The target is an NADH:ubiquinone oxidoreductase intermediate-associated protein 30 domain-containing protein from the fungal group Leotiomyceta, possibly represented here by a single domain.

Target sequence: MTKNQILFSVDNQTPFTLVPNPTTFSDWGDFAAGPTSVKPFQKGDGGHVMSSQSPFVGSAGIVGYSFTSKNGATVYIRLLASNPYLSVRDNWACVSFASFDQGINQDAYNHHYYNEPRHASMEFEGRTLKLTSNIGHADCATATFVLTYLVPDVYQSSFVNQG

The starting design is a helical minibinder of 83 residues: QSFSAAEVDAMEEELERKFERMVKSSPEVEERARSLRRRLRRARARGPSGQAERTALIAQLFAVLEQSKIELRDQQQEQRRQQ

Folding the sequences together gives this model.
Amino acid sequence: MTKNQILFSVDNQTPFTLVPNPTTFSDWGDFAAGPTSVKPFQKGDGGHVMSSQSPFVGSAGIVGYSFTSKNGATVYIRLLASNPYLSVRDNWACVSFASFDQGINQDAYNHHYYNEPRHASMEFEGRTLKLTSNIGHADCATATFVLTYLVPDVYQSSFVNQG
Amino acid sequence: QSFSAAEVDAMEEELERKFERMVKSSPEVEERARSLRRRLRRARARGPSGQAERTALIAQLFAVLEQSKIELRDQQQEQRRQQ
């Protein structure tokens, strides 16, 4: 088993089809497989980053997806995960939403790694898109990204017997 | 867990590329790594007899780079919380 790898797992809990950006970027290691399309309400493969030639480095990468609503509006998401070689530091994951394709490259990776949160949300066509990330602490780590699309919290708490 | 001379050369080339990028973001890494990089140059100059030390120093320098990235991330995240 190759040391220090990341499996990107994408859980699409929305009615949208997630279309992968064919471009991937790894800060450490290499993508052995890129992201694949994720159907509505399905789980899918967001990619697989493995250690490079050097046995002393970890794996780290960023991938992208987009989706388009029935109204023609497109949302872009970016999913980052890092599994450093030294176990003295925790693995890391973070996410973002954007309304434009900002690209998948070294600059995108650096911005996300240093600035973007582990969980993000945005309002989209009257509902809340929420994107969460979690990553295990093993040498072979699964980074799990969950996208949901739910009514805002105020509507989720409405009473059945509201007379 | 021995590496060929060609493999060690490739690892050192990757290390130098990563080091140069990290110095742009965090100049402190140059000072932090100075002693190890000097020792790496000396081990390289010894040729085959220095290869084991060379490999060990390359590993230590990758560790310095990873630690520096984590520290910079923590610093940037803290500054954003204070905005």

The site on the target includes a strand bearing D27 and W28, loops around F56 and P84, the strand residue W92, and a helical stretch from Q106 to N115. The binder meets it mainly with helices 1 and 3. All structures and binding effects described here come from computation, not experiment.

## Variant 1: positions 66 and 74

The replacements are E to K at position 66 and D to W at position 74, both in helix 3. E66 rests against target P84, while D74 has no stable partner. Predicted affinity falls sharply, and the binder cannot be placed with confidence. Either the charge reversal or the bulky tryptophan could be responsible.

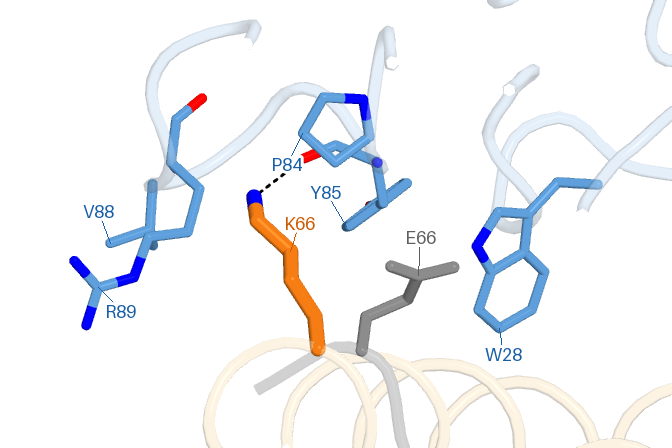
E to K at position 66 near target P84, Y85 and R89, with the old side chain gray, the new one orange and target residues blue. In every panel, a dashed line is a polar contact in that particular model; the discussion ignores those that don't recur across predictions.

## Variant 2: position 77

Q to D at position 77 replaces a helix 3 glutamine that hydrogen-bonds to the backbone of target Y114 and touches N115. This is predicted to impair binding. D77 lies against target W92 instead, and the binder loses contacts from M11 to S54 and from R80 to N115. Aspartate is shorter and cannot donate a hydrogen bond, so it probably cannot engage the backbone as glutamine does.

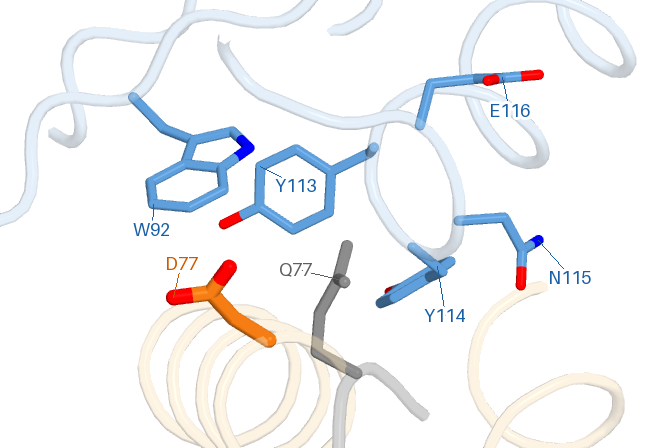
Q to D at position 77, with target W92, Y114 and N115.

## Variant 3: positions 66 and 77

E to L at position 66 accompanies Q to W at position 77. The old residues meet target P84 and Y114/N115, respectively. Predicted affinity falls. L66 still touches P84, while W77 settles against P117 without the backbone hydrogen bond. Losing that bond may matter, though the two effects cannot be separated.

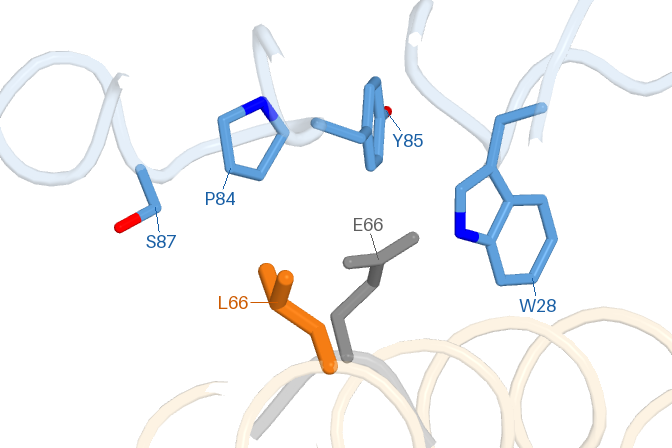
E to L at position 66, with target W28, P84 and Y85.

## Variant 4: position 67

Q to V at position 67 alters a helix 3 residue with no lasting target contact. The replacement is predicted to improve binding, and this variant becomes the running best. V67 has no lasting contact either, but binder K69 now touches target Y114, and binder Q77 gains a hydrogen bond to the Y113 backbone. The benefit may be indirect, through a shift in how the helix sits.

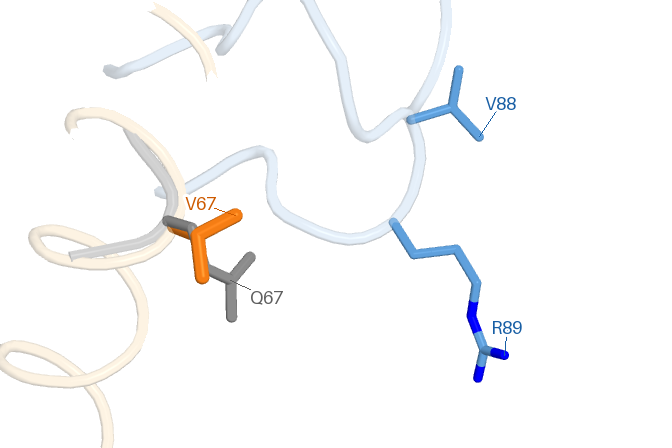
Q to V at position 67, with target V88 and R89.

## Variant 5: position 1

Q to M at position 1 changes the binder's N-terminal loop, where the glutamine does not consistently reach the target. Predicted affinity is essentially unchanged, so the running best stays. Methionine also finds no regular partner, as one might expect at a chain end, although binder Q77 loses touch with target N115.

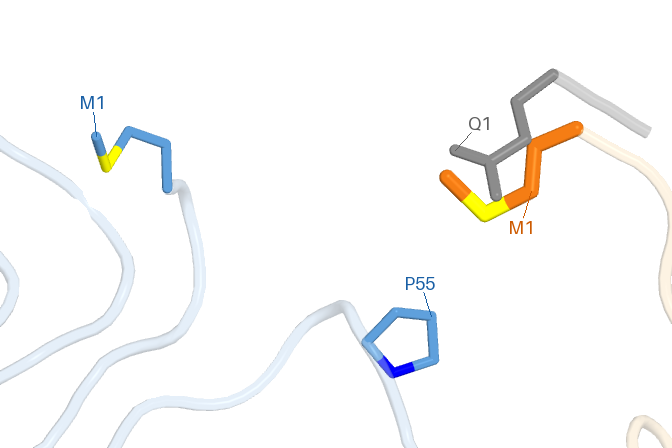
Q to M at binder position 1, with the target's M1 and P55.

## Variant 6: positions 14 and 66

This variant combines E to Q at position 14 with E to L at position 66. E14, in helix 1, grazes target W28, S52, S54 and V57. In the running best, E66 lies against target P84 and Y85 and hydrogen-bonds to the backbone of Y85 and L86.

Predicted affinity drops steeply. Q14 rests on W28, L66 keeps only P84, and binder R73 loses its bond to the target D90 backbone. A carboxylate can accept hydrogen bonds from a loop's NH groups and leucine cannot, which is a likely cost, though position 14 may contribute.

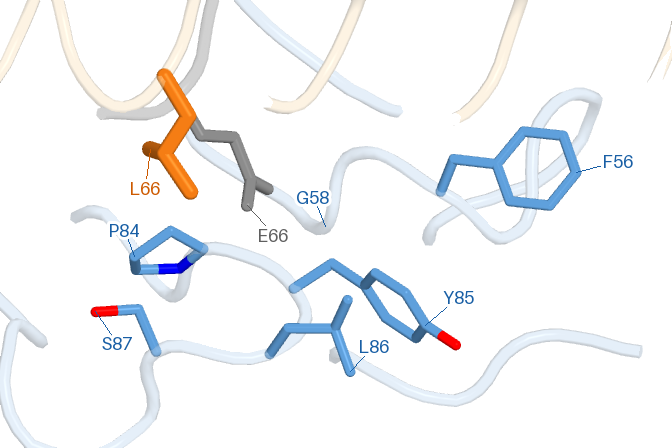
E to L at position 66, with target P84, Y85 and L86.

## Variant 7: position 77

Next is Q to R at position 77. The glutamine now contacts target W92, Y114 and N115 and hydrogen-bonds to the backbone of Y113, Y114 and E116. Predicted affinity falls. R77 trades this network for a salt bridge with E116, and contacts gained elsewhere do not compensate. A compact amide that both donates and accepts hydrogen bonds seems to suit this backbone better than a long, charged group.

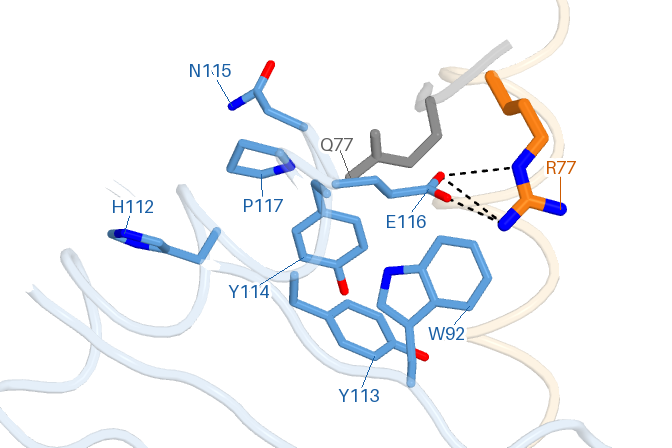
Q to R at position 77, with target W92, Y113, Y114 and E116.

## Variant 8: position 22

M to N at position 22 replaces a helix 1 residue that only brushes target Y114. Predicted binding holds about level, and the running best stands. N22 has no persistent contact, and binder K69 slips off target Y113 and Y114. Those contacts apparently contribute little.

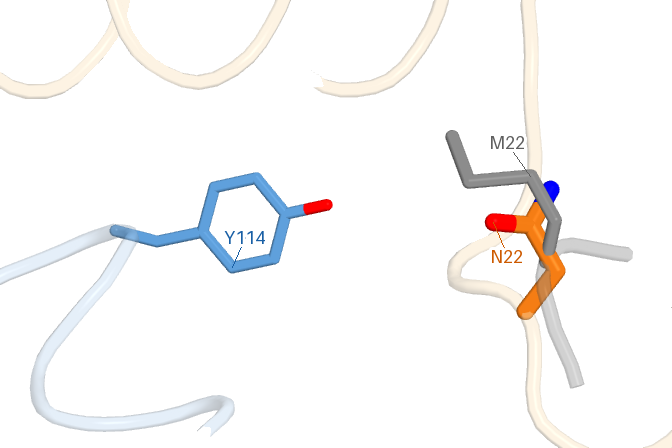
M to N at position 22, with target Y114.

## Variant 9: positions 69 and 73

K to E at position 69 comes with R to K at position 73, both in helix 3. K69 forms a salt bridge with target D27 and touches Y113 and Y114. R73 lies against target W92, Y113 and Y114 and binds D90 through both charge and backbone.

The pair is predicted to impair binding severely. E69 hydrogen-bonds to W28 but brings negative charge close to D27, and K73 retains only Y114. A new salt bridge from binder D74 to target R89 does not offset this. Both charge repulsion and the loss of arginine's flat guanidinium group, well suited to aromatic rings, are plausible causes.

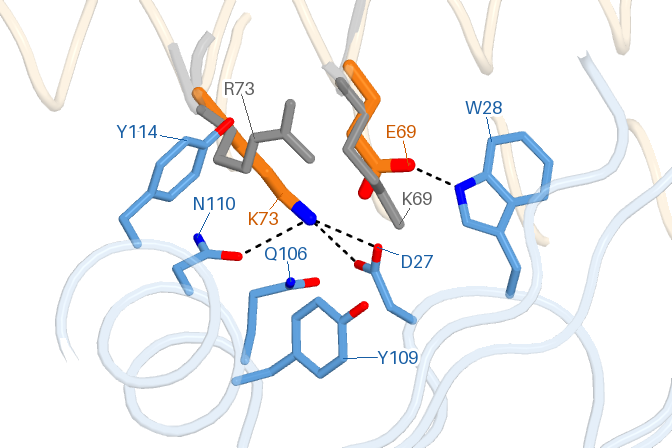
K to E at position 69 and R to K at position 73, with target D27, W28 and Y114 and the old binder overlaid on the new pose.

## Variant 10: positions 18 and 25

Helix 1 receives K to H at position 18 and S to L at position 25. K18 hydrogen-bonds to the target D27 backbone and leans on W28, while S25 skims N110 and Y114. Predicted affinity rises, and both replacements enter the running best.

H18 preserves the lysine's contacts, and L25 has no firm partner. Binder R21 gains a salt bridge and a backbone hydrogen bond with D27, and binder V23 reaches Y114, although K69 leaves the tyrosines. Removing lysine's charge may let R21 approach D27, but neither replacement is tested alone.

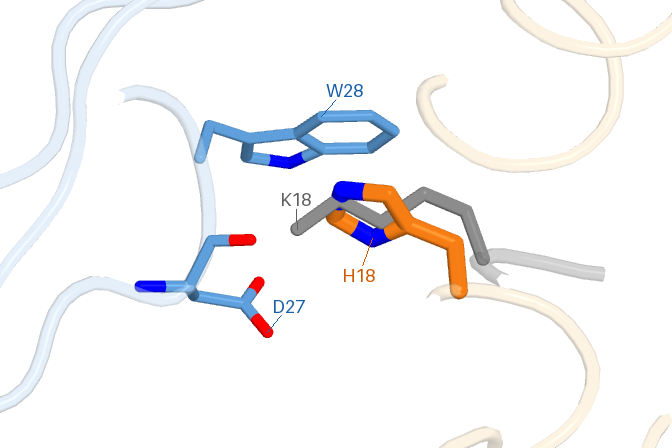
K to H at position 18, with target D27 and W28.

## Variant 11: positions 72 and 77

The replacements are L to M at position 72 and Q to M at position 77. L72, in helix 3, sits against target Y114, and Q77 holds its backbone network. Together they are predicted to impair binding. M72 keeps Y114, whereas M77 merely grazes W92. Methionine is close to glutamine in size but lacks its amide, so the missing hydrogen bonds are the likelier cause.

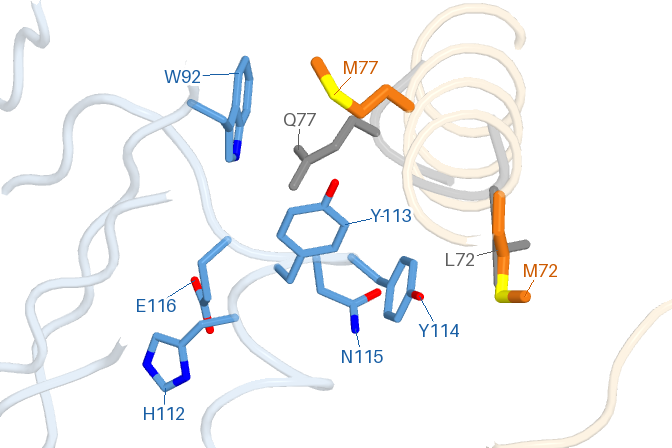
L to M at position 72 and Q to M at position 77, with target W92, Y113 and Y114.

## Variant 12: positions 18 and 21

H to F at position 18 is paired with R to M at position 21. H18 bonds to the target D27 backbone and touches W28, while R21 makes polar contacts with D27 and Q106. Predicted affinity falls. F18 stays on W28 without the hydrogen bond, and M21 disengages. This patch appears to need polar groups, though either loss could dominate.

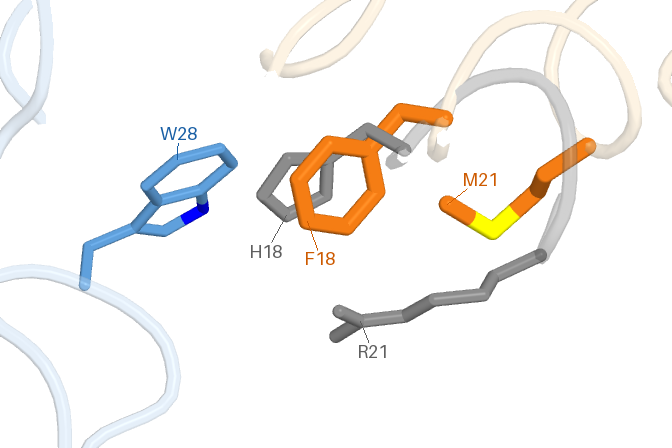
H to F at position 18 and R to M at position 21, with target W28 and the old binder overlaid on the new pose.

## Variant 13: position 66

E to R at position 66 replaces the glutamate that touches target P84, Y85 and L86 and bonds to that loop's backbone. On its own, this is predicted to impair binding. R66 still touches Y85 but bonds to the F56 backbone instead, and binder Q77 loses part of its network. As with lysine and leucine, the likely problem is the absence of an acceptor for the loop's NH groups.

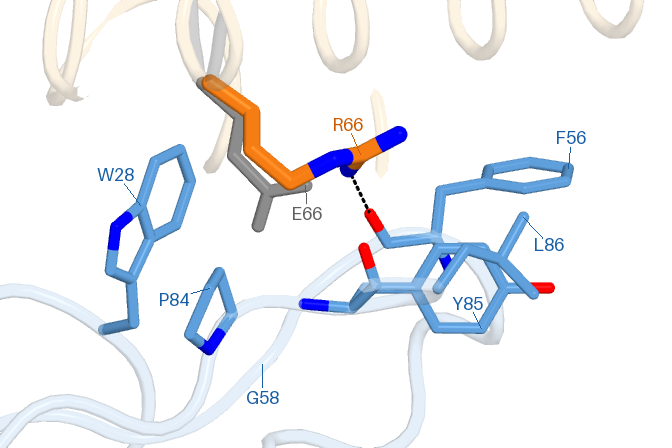
E to R at position 66, with target F56, P84, Y85 and L86.

## Variant 14: positions 21 and 70

R to M at position 21 is combined with I to V at position 70. R21 engages target D27 and Q106, and I70, in helix 3, spans target P84 and R89. Predicted affinity declines. M21 touches N110 instead, and the smaller V70 keeps only R89. The shared result with variant 12 suggests that R21's polar contacts matter, but the shorter side chain at 70 may also carry a cost.

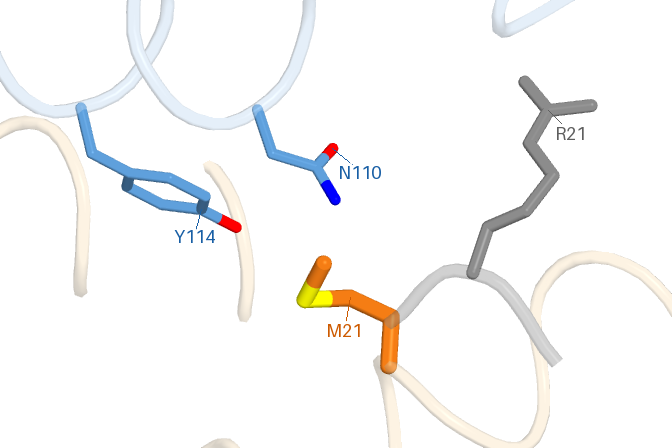
R to M at position 21, with target N110 and Y114 and the old binder overlaid on the new pose.

## Variant 15: positions 22 and 33

M to F at position 22, in helix 1, accompanies A to S at position 33, in helix 2. Neither old residue maintains a target contact in the running best. The pair is predicted to improve binding and is carried forward.

F22 only brushes target Y114, and S33 has no partner. Binder L25, however, now rests on N110 and Y114, while V23 leaves Y114 and R21 gives up its D27 backbone bond. Helix 1 may be seated better, but the contacts do not show which replacement is responsible.

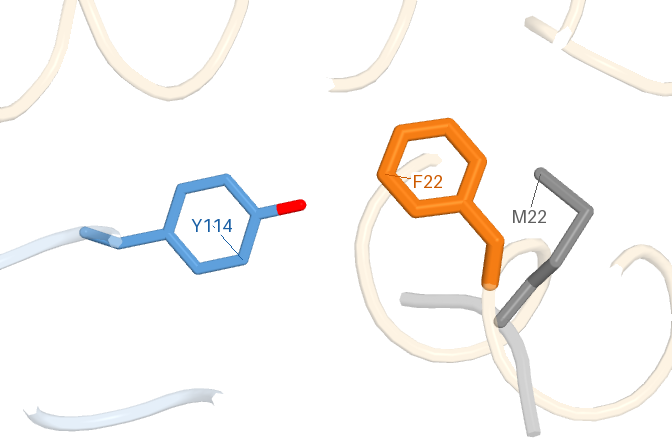
M to F at position 22, with target Y114.

## Variant 16: position 69

K to Q at position 69 replaces the lysine that pairs with target D27 and lies against W28. Predicted affinity falls. Q69 touches and hydrogen-bonds to W28, but the salt bridge is gone and binder L25 leaves target N110. Since glutamate also bonded to W28 in a variant that fared poorly, positive charge beside D27 seems the more valuable feature.

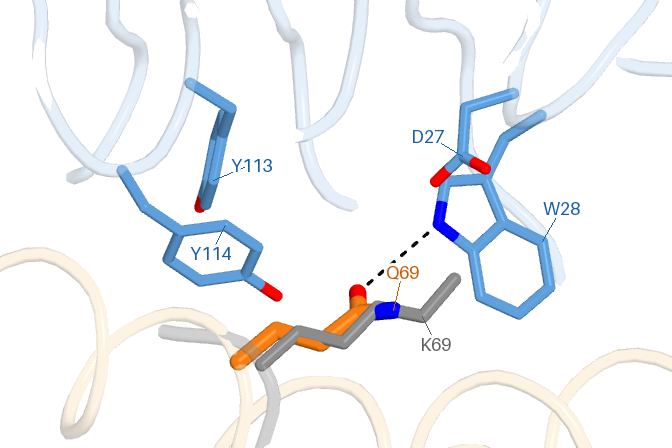
K to Q at position 69, with target D27 and W28.

## What the predictions favor

Variant 15 is the best design overall, with much higher predicted affinity than the start and a confidently modelled interface. It carries H18, F22, L25, S33 and V67, the last of which now touches target R89.

Its sequence: QSFSAAEVDAMEEELERHFERFVKLSPEVEERSRSLRRRLRRARARGPSGQAERTALIAQLFAVLEVSKIELRDQQQEQRRQQ

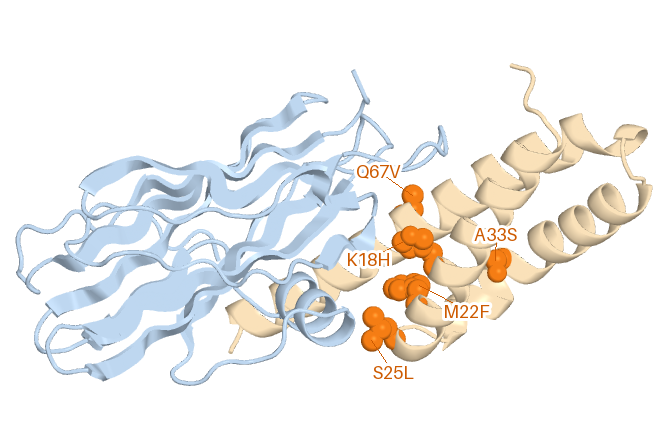
The final complex, with the target pale blue, the binder pale orange and side chains that differ from the start as orange spheres.

The predictions favor a binder that matches the target's exposed backbone, with glutamate at 66 for Y85 and L86 and glutamine at 77 for the stretch from Y113 to E116. Around target D27 they favor lysine at 69 and, on evidence from paired replacements, arginine at 21 and a hydrogen-bonding residue such as histidine at 18.

Nonpolar contacts complete the interface. Binder M11, A59 and F62 cover target F56, F62 and L65 meet W28, I70 meets P84, and L25 and L72 lie against Y114. Binder R73 spans target W92, Y113 and Y114. Most of these positions are not varied alone, so their preferences are less certain.

The modelled gains come from the margins of the interface and keep its existing salt bridges. The predictions argue against removing the carboxylate at 66, the amide at 77 or the positive charges beside D27, even when the substitute finds a new contact of its own.